# Changing a minibinder against peptidase M52, side chain by side chain

An aspartate sits in a loop beside a leucine-rich helical surface on peptidase M52 from Actinomycetes. This mix of charge and hydrocarbon is the site for a 70-residue minibinder.

Target sequence: MSTVIIGIGNTYRRDDGVGPVVAAAVGEQKLPGVRVVAGIEDPLSLLEVWPGAALAVLVDAAVASPPAPGRIHRIAAGEVTAPGGLSTHDLDIAGALALGRALGRAPERLVLFTVEAADTSHGIGLTPPVAAAVPQVVGAIMAEIGGFG

Starting binder: QDWSEFRRLARMKRLAERYLRRLEREEEAEDGSEEDSRRRAAEKEKLLAALEALDRQLDKLMEKLRRRRQ

The predicted pose of the binder on its target:
Amino acid sequence: MSTVIIGIGNTYRRDDGVGPVVAAAVGEQKLPGVRVVAGIEDPLSLLEVWPGAALAVLVDAAVASPPAPGRIHRIAAGEVTAPGGLSTHDLDIAGALALGRALGRAPERLVLFTVEAADTSHGIGLTPPVAAAVPQVVGAIMAEIGGFG
Amino acid sequence: QDWSEFRRLARMKRLAERYLRRLEREEEAEDGSEEDSRRRAAEKEKLLAALEALDRQLDKLMEKLRRRRQ
């Protein structure tokens, strides 16, 4: 029943702020049983934030080659814990989940959404293709929350 | 493949070690109840067991990598 939405990244690094932006937008929906945490940059912080949640939804930026800025990926918990399940840039989430499970400090279910970034240089504000993806990610998160029950 | 798995496990071990150091700092600074002390001790015990398991996995993987050279 309880859900936590975790925005990963730094809003002072352009598109690297997409996680916090999406998390804030979900928080504006004021859904019962849903808590929102933004601005996580250290995987150790996940061990403090996600225990007790039936569903943890993480949102992060990704970098891909070739790039398709704004492209959204959904990665399920099984893919996160498998060898190469996070073949993207964030192996530390998989490590945090595995450690959390060993310590009894893990969510029951975890889903990761990534948005491919165009620009992660210093600065505030999402590039147009990443900004355009935000409503789509919010909608996908809402579907996860509704389908989980 | 095997080398990337080794790096993944090593990263997990470093994260676990960071968590252990935080628990130890809290233990040294703690004026709290016996309840808090028991909770931290139980969590520390789980963490030490996880570190031992990671060390075993890393050792097995290193042995596997050495055998491939032969």

All structures and outcomes here are computed, not measured, with shifts in binding read from how a structure prediction model scores each interface.

The binder's first helix lays Met12, Leu15, Ala16 and Tyr19 against the target, while its Arg11, Arg18 and Arg22 pair with target Asp92, Asp42 and Glu48. Its second helix reaches target Leu103 and Arg105. Each mutant is made from, and compared with, the parent: the best binder so far.

## Ser4 to Pro

What does a proline do near the start of the first helix?

Prediction: Ser4 to Pro leaves the ranking about the same, and the parent stays. Neither residue keeps a contact with the target, and proline is often tolerated in a helix's first turn.

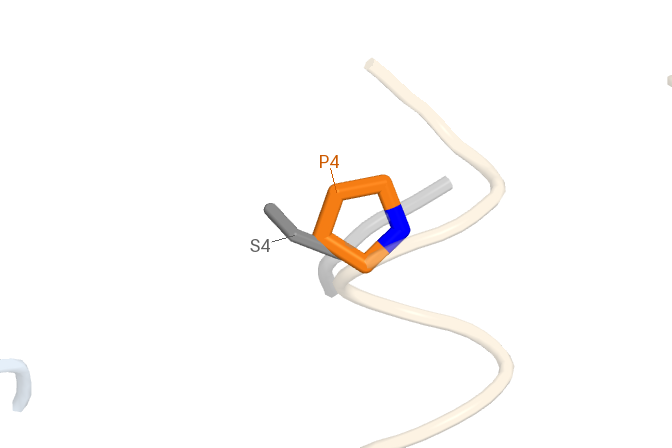
Ser4 to Pro, with the old side chain gray and the new one orange; target residues, blue in close-ups, are too distant to appear. In every panel, a dashed line is a polar contact in that particular model; only those that persist from model to model count as bonds in the text.

## Met12 to Thr

How does a shorter, branched side chain fare at position 12?

Prediction: Met12 to Thr ranks better and becomes the parent. Methionine rests against target Gly95 and Ala98, whereas threonine only grazes Gly95. Binder Arg11 also loses its salt bridge to target Asp92, so the contacts do not explain the gain.

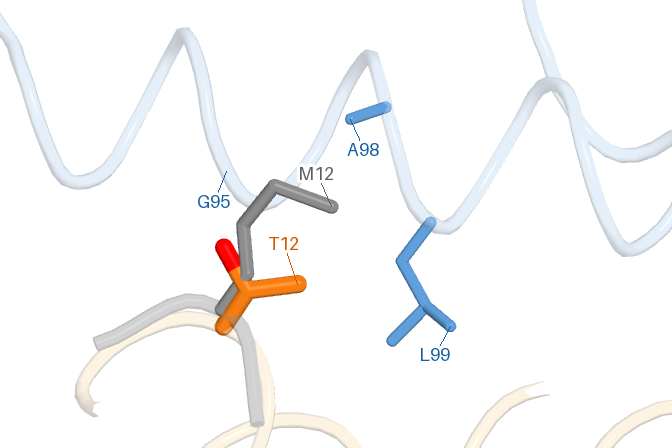
Met12 to Thr beside target Gly95, Ala98 and Leu99.

## Leu15 to Met and Arg18 to Leu

What if position 15 becomes more flexible and position 18 nonpolar?

Prediction: Leu15 to Met with Arg18 to Leu is predicted to weaken binding. Met15 keeps leucine's contacts with target Pro43, Leu44, Ala96 and Leu99 and adds Asp92 and Gly95, while binder Arg11 regains its salt bridge. Leu18 still meets target Leu44 but cannot pair with Asp42, a loss that may outweigh those additions.

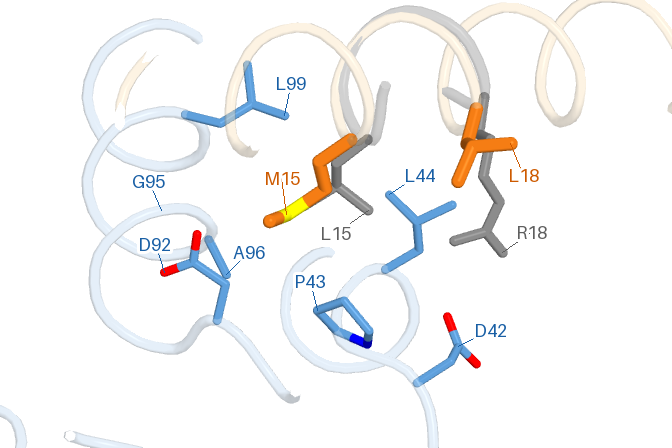
Leu15 to Met and Arg18 to Leu, with target residues including Asp42, Leu44 and Leu99.

## Ala10 to Arg and Arg18 to Met

What happens when the first helix gains one arginine and gives up another?

Prediction: Ala10 to Arg with Arg18 to Met ranks worse. Position 10 has no lasting target contact either way. Met18 gives up the bridge to target Asp42 and only brushes Leu44, which is the likelier cause, although binder Arg11 again pairs with target Asp92.

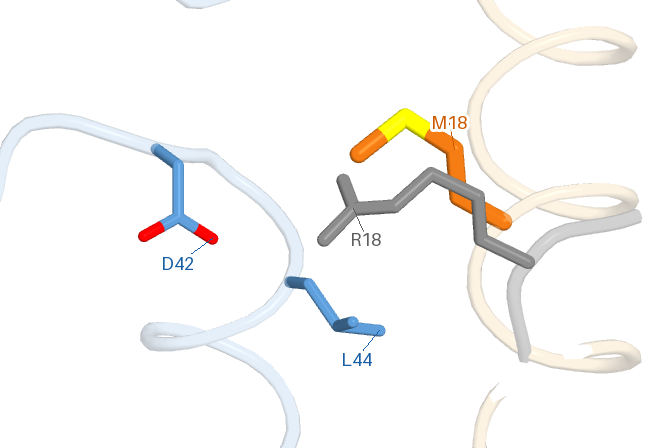
Arg18 to Met near target Asp42 and Leu44.

## Tyr19 to Asp

How does a small acid compare with an aromatic ring?

Prediction: With Tyr19 to Asp, predicted affinity falls sharply. The parent's tyrosine lies against target Leu44, Leu47 and Leu103, and the model cannot place the mutant reliably. Burying a charge among leucines is probably costly, because nothing there replaces the water it sheds.

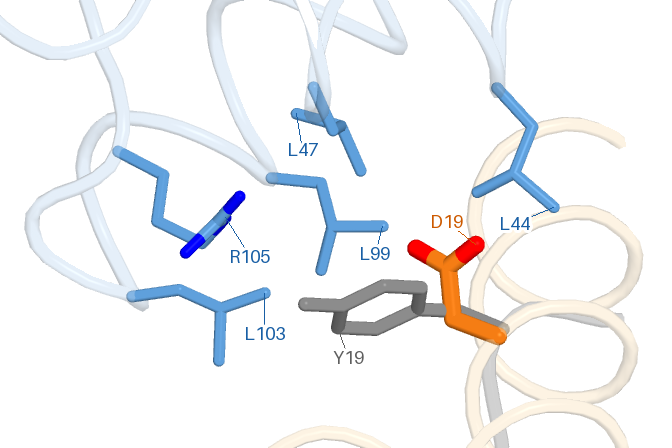
Tyr19 to Asp, overlaid on the parent's pose, with target residues including Leu44, Leu47 and Leu103.

## Arg18 to Tyr and Tyr19 to His

What about two polar rings side by side?

Prediction: Arg18 to Tyr with Tyr19 to His is far inferior by the score. In the parent, these positions supply the bridge to target Asp42 and cover the neighboring leucines. The mutant's placement is uncertain, and the effects of the two changes cannot be separated.

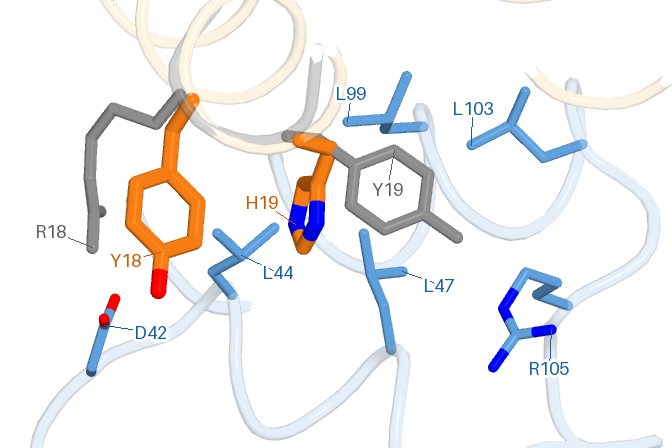
Arg18 to Tyr and Tyr19 to His, laid onto the parent's pose near target Asp42, Leu44 and Leu103.

## Arg18 to Glu

What does reversing the charge at position 18 do?

Prediction: Predicted affinity is lower for Arg18 to Glu. Glutamate still leans on target Leu44, but it puts a negative charge beside Asp42, plausibly turning attraction into repulsion. Binder Arg22 also loses its packing against target Glu48.

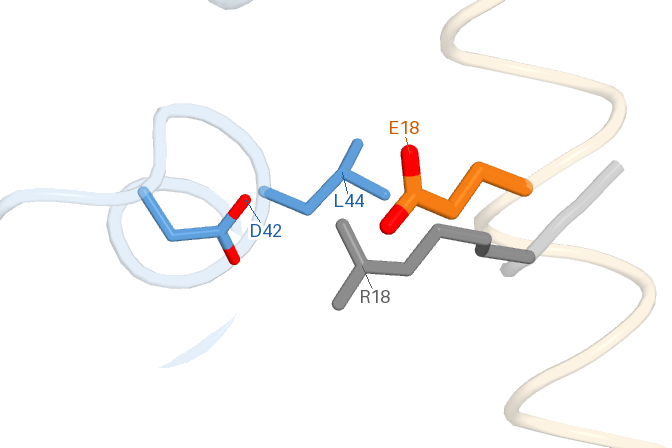
Arg18 to Glu beside target Asp42 and Leu44.

## Thr12 to Ser and Arg18 to Phe

How does trimming position 12 combine with a phenyl ring at 18?

Prediction: Thr12 to Ser with Arg18 to Phe ranks far worse. Thr12 has only a glancing contact with target Gly95 to lose, whereas Arg18 has its bridge to Asp42. That casts suspicion on position 18, but there is no dependable bound structure to inspect.

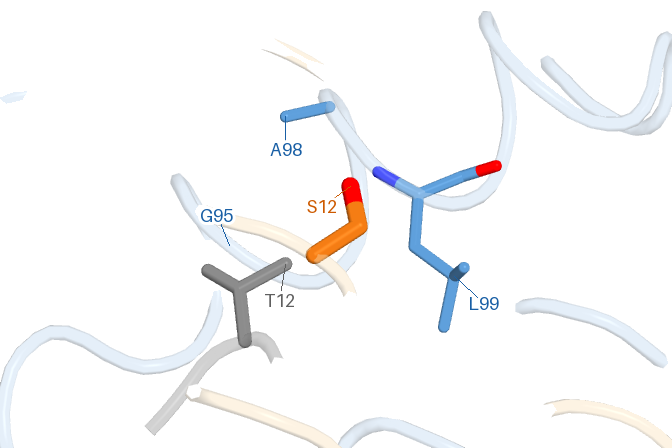
Thr12 to Ser with target Gly95, Ala98 and Leu99.

## Arg18 to Phe

What does the phenylalanine do alone?

Prediction: Arg18 to Phe is predicted to weaken binding greatly. Again the model finds no convincing placement, so this change suffices without Ser12. Losing the bridge to target Asp42 probably contributes, but does not explain why phenylalanine fares worse than glutamate.

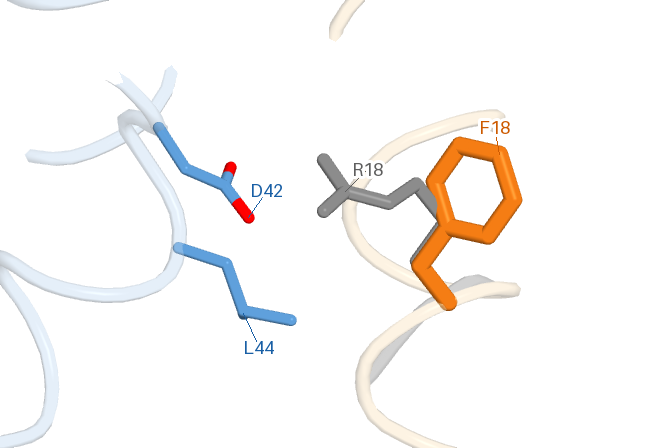
Arg18 to Phe, superimposed on the parent's pose, beside target Asp42 and Leu44.

## Arg18 to Met and Glu43 to Arg

What if methionine at 18 accompanies a charge reversal on the second helix?

Prediction: Arg18 to Met with Glu43 to Arg is inferior by the score. Salt bridges to target Asp42 and Arg105 both disappear, and binder Arg43 now presses against the like-charged Arg105. Binder Arg22 also stops packing against target Glu48. Either change could be responsible.

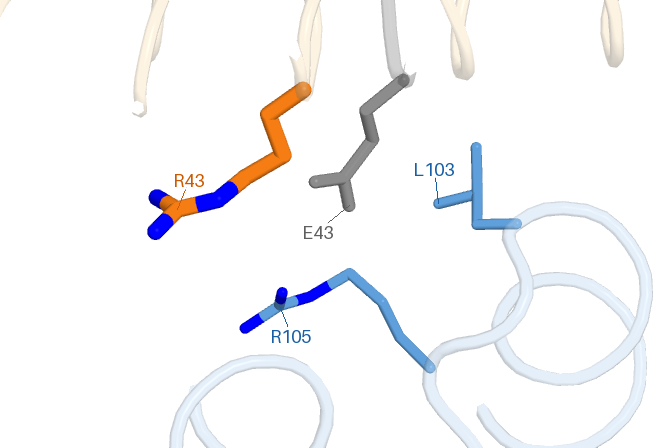
Glu43 to Arg near target Leu103 and Arg105.

## Ala16 to Leu and Leu47 to Phe

How does the interface respond to larger hydrophobic residues on both helices?

Prediction: Predicted affinity falls steeply for Ala16 to Leu with Leu47 to Phe. In the parent, binder Ala16 touches target Leu99, and binder Leu47 touches target Leu103. The mutant has no trustworthy pose; crowding at one or both spots is a reasonable guess.

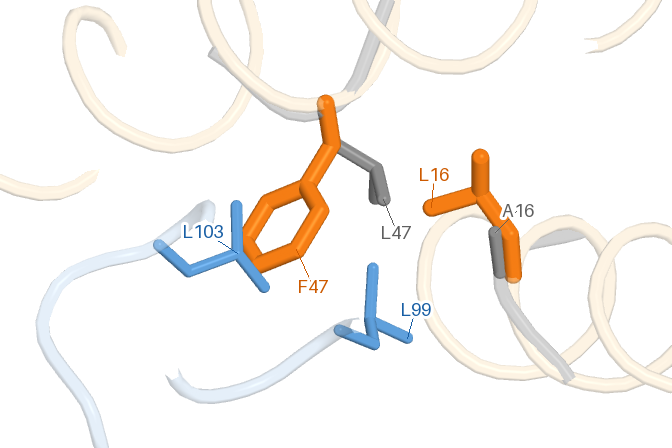
Ala16 to Leu and Leu47 to Phe, overlaid on the parent's pose, with target Leu99 and Leu103.

## Tyr19 to Leu and Glu43 to Leu

What happens when leucines replace a ring and an acid?

Prediction: Tyr19 to Leu with Glu43 to Leu is predicted to strengthen binding, and both changes join Thr12 in the parent. Of tyrosine's target partners, Leu19 keeps only Leu44. Leu43 trades the salt bridge to target Arg105 for packing against Leu103 and Arg105, while binder Arg22 loses its packing against target Glu48. The second helix may be taking over the covering of Leu103, though neither change is tested alone.

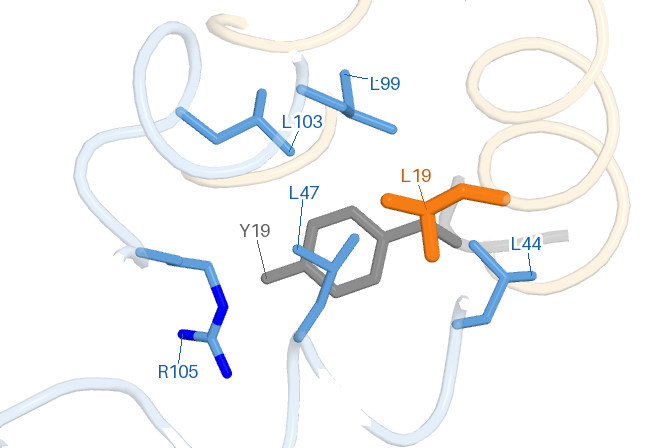
Tyr19 to Leu among target Leu44, Leu47, Leu99, Leu103 and Arg105.

## Arg11 to His and Leu15 to Ser

How do shorter, polar side chains fare along the first helix?

Prediction: Arg11 to His with Leu15 to Ser ranks far worse. In this parent, Arg11 pairs with target Asp92, and Leu15 nestles among target Pro43, Leu44, Ala96 and Leu99. The mutant cannot be positioned with confidence. Serine probably leaves that nonpolar hollow unfilled, and histidine may also forfeit the bridge.

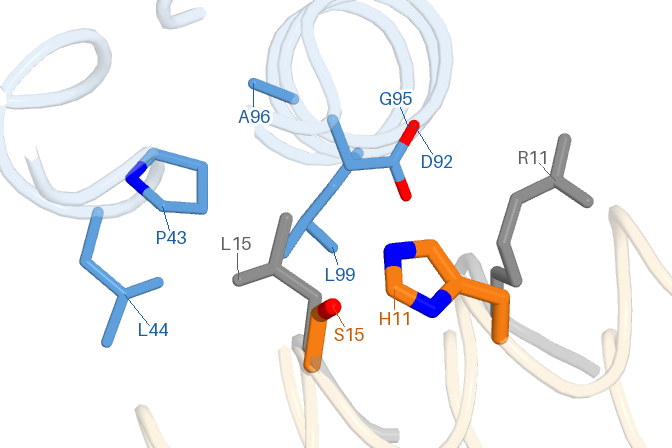
Arg11 to His and Leu15 to Ser, laid onto the parent's pose, with target residues including Leu44, Asp92 and Leu99.

## Arg8 to Leu and Ala50 to Val

What does extra hydrocarbon do at the edges of the interface?

Prediction: With Arg8 to Leu and Ala50 to Val, predicted affinity rises greatly, making this the new parent. Arg8 has no stable target contact, but Leu8 reaches target Leu91 and Ala94. Val50 settles against target Ala102, which alanine only skims, and binder Arg11 adds packing against target Asp92. The pair probably helps by burying more nonpolar surface, with each one's share unknown.

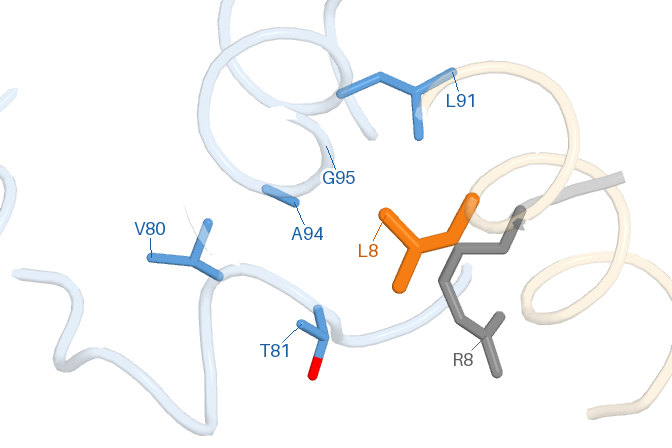
Arg8 to Leu near target Val80, Thr81, Leu91, Ala94 and Gly95.

## Arg18 to Trp

How does the largest aromatic residue fare in this parent?

Prediction: Arg18 to Trp ranks worse. Tryptophan keeps contact with target Leu44 and adds Pro43, but loses the bridge to Asp42. As with the other replacements here, the missing positive charge is a likely cost.

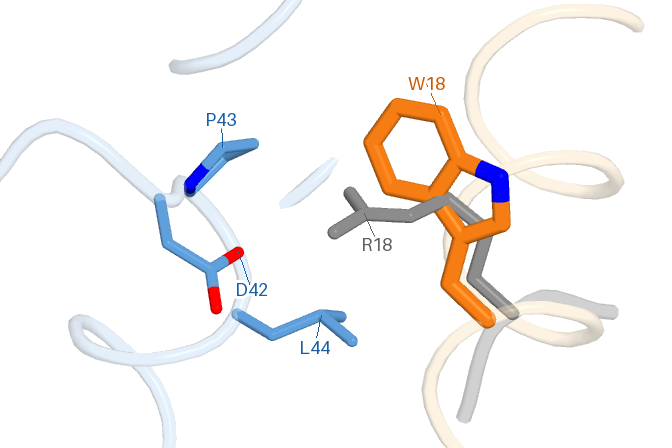
Arg18 to Trp beside target Asp42, Pro43 and Leu44.

## Asp55 to Asn

What follows from neutralizing an acid on the second helix?

Prediction: Asp55 to Asn leaves predicted affinity essentially unchanged and is not kept. Neither side chain engages the target consistently.

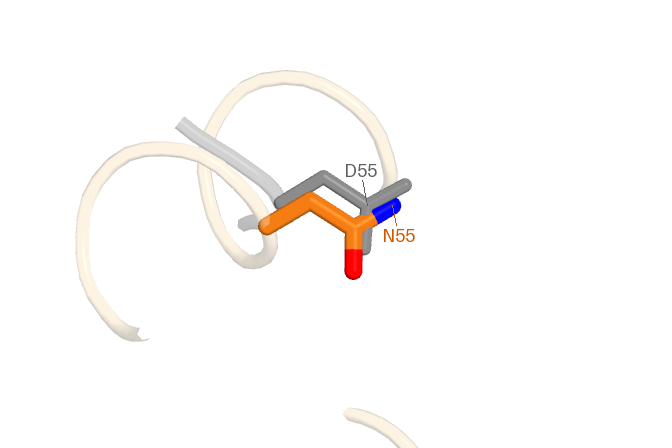
Asp55 to Asn, with no target residue near enough to draw.

## The resulting binder

The best design carries Arg8 to Leu, Met12 to Thr, Tyr19 to Leu, Glu43 to Leu and Ala50 to Val. It ranks far better than the start, and its interface is predicted with confidence.

Final sequence: QDWSEFRLLARTKRLAERLLRRLEREEEAEDGSEEDSRRRAALKEKLLAVLEALDRQLDKLMEKLRRRRQ

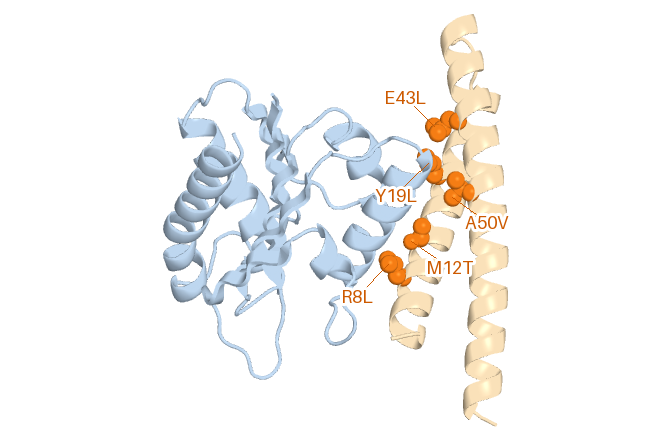
The final complex, with the target pale blue, the binder pale orange and the changed side chains as orange spheres.

## What this target wants

The predictions favor a nonpolar stripe on the binder's first helix. Leu15 sits at its center against target Pro43, Leu44, Gly95 and Ala96. Binder Leu8 covers target Leu91 and Ala94, Leu19 meets target Leu44, and the compact Thr12 and Ala16 face target Leu99. On the second helix, binder Leu43, Lys46 and Leu47 gather around target Leu103, with Val50 on target Ala102.

Beside that stripe, the favored design pairs Arg11, Arg18 and Arg22 with target Asp92, Asp42 and Glu48. The case is strongest for Arg18, since every mutant replacing it ranks worse.

The predictions disfavor a neutral or acidic residue at binder position 18 and aspartate at 19. On the weaker evidence of paired changes, they also disfavor a small polar residue at 15 and added bulk at 16 and 47.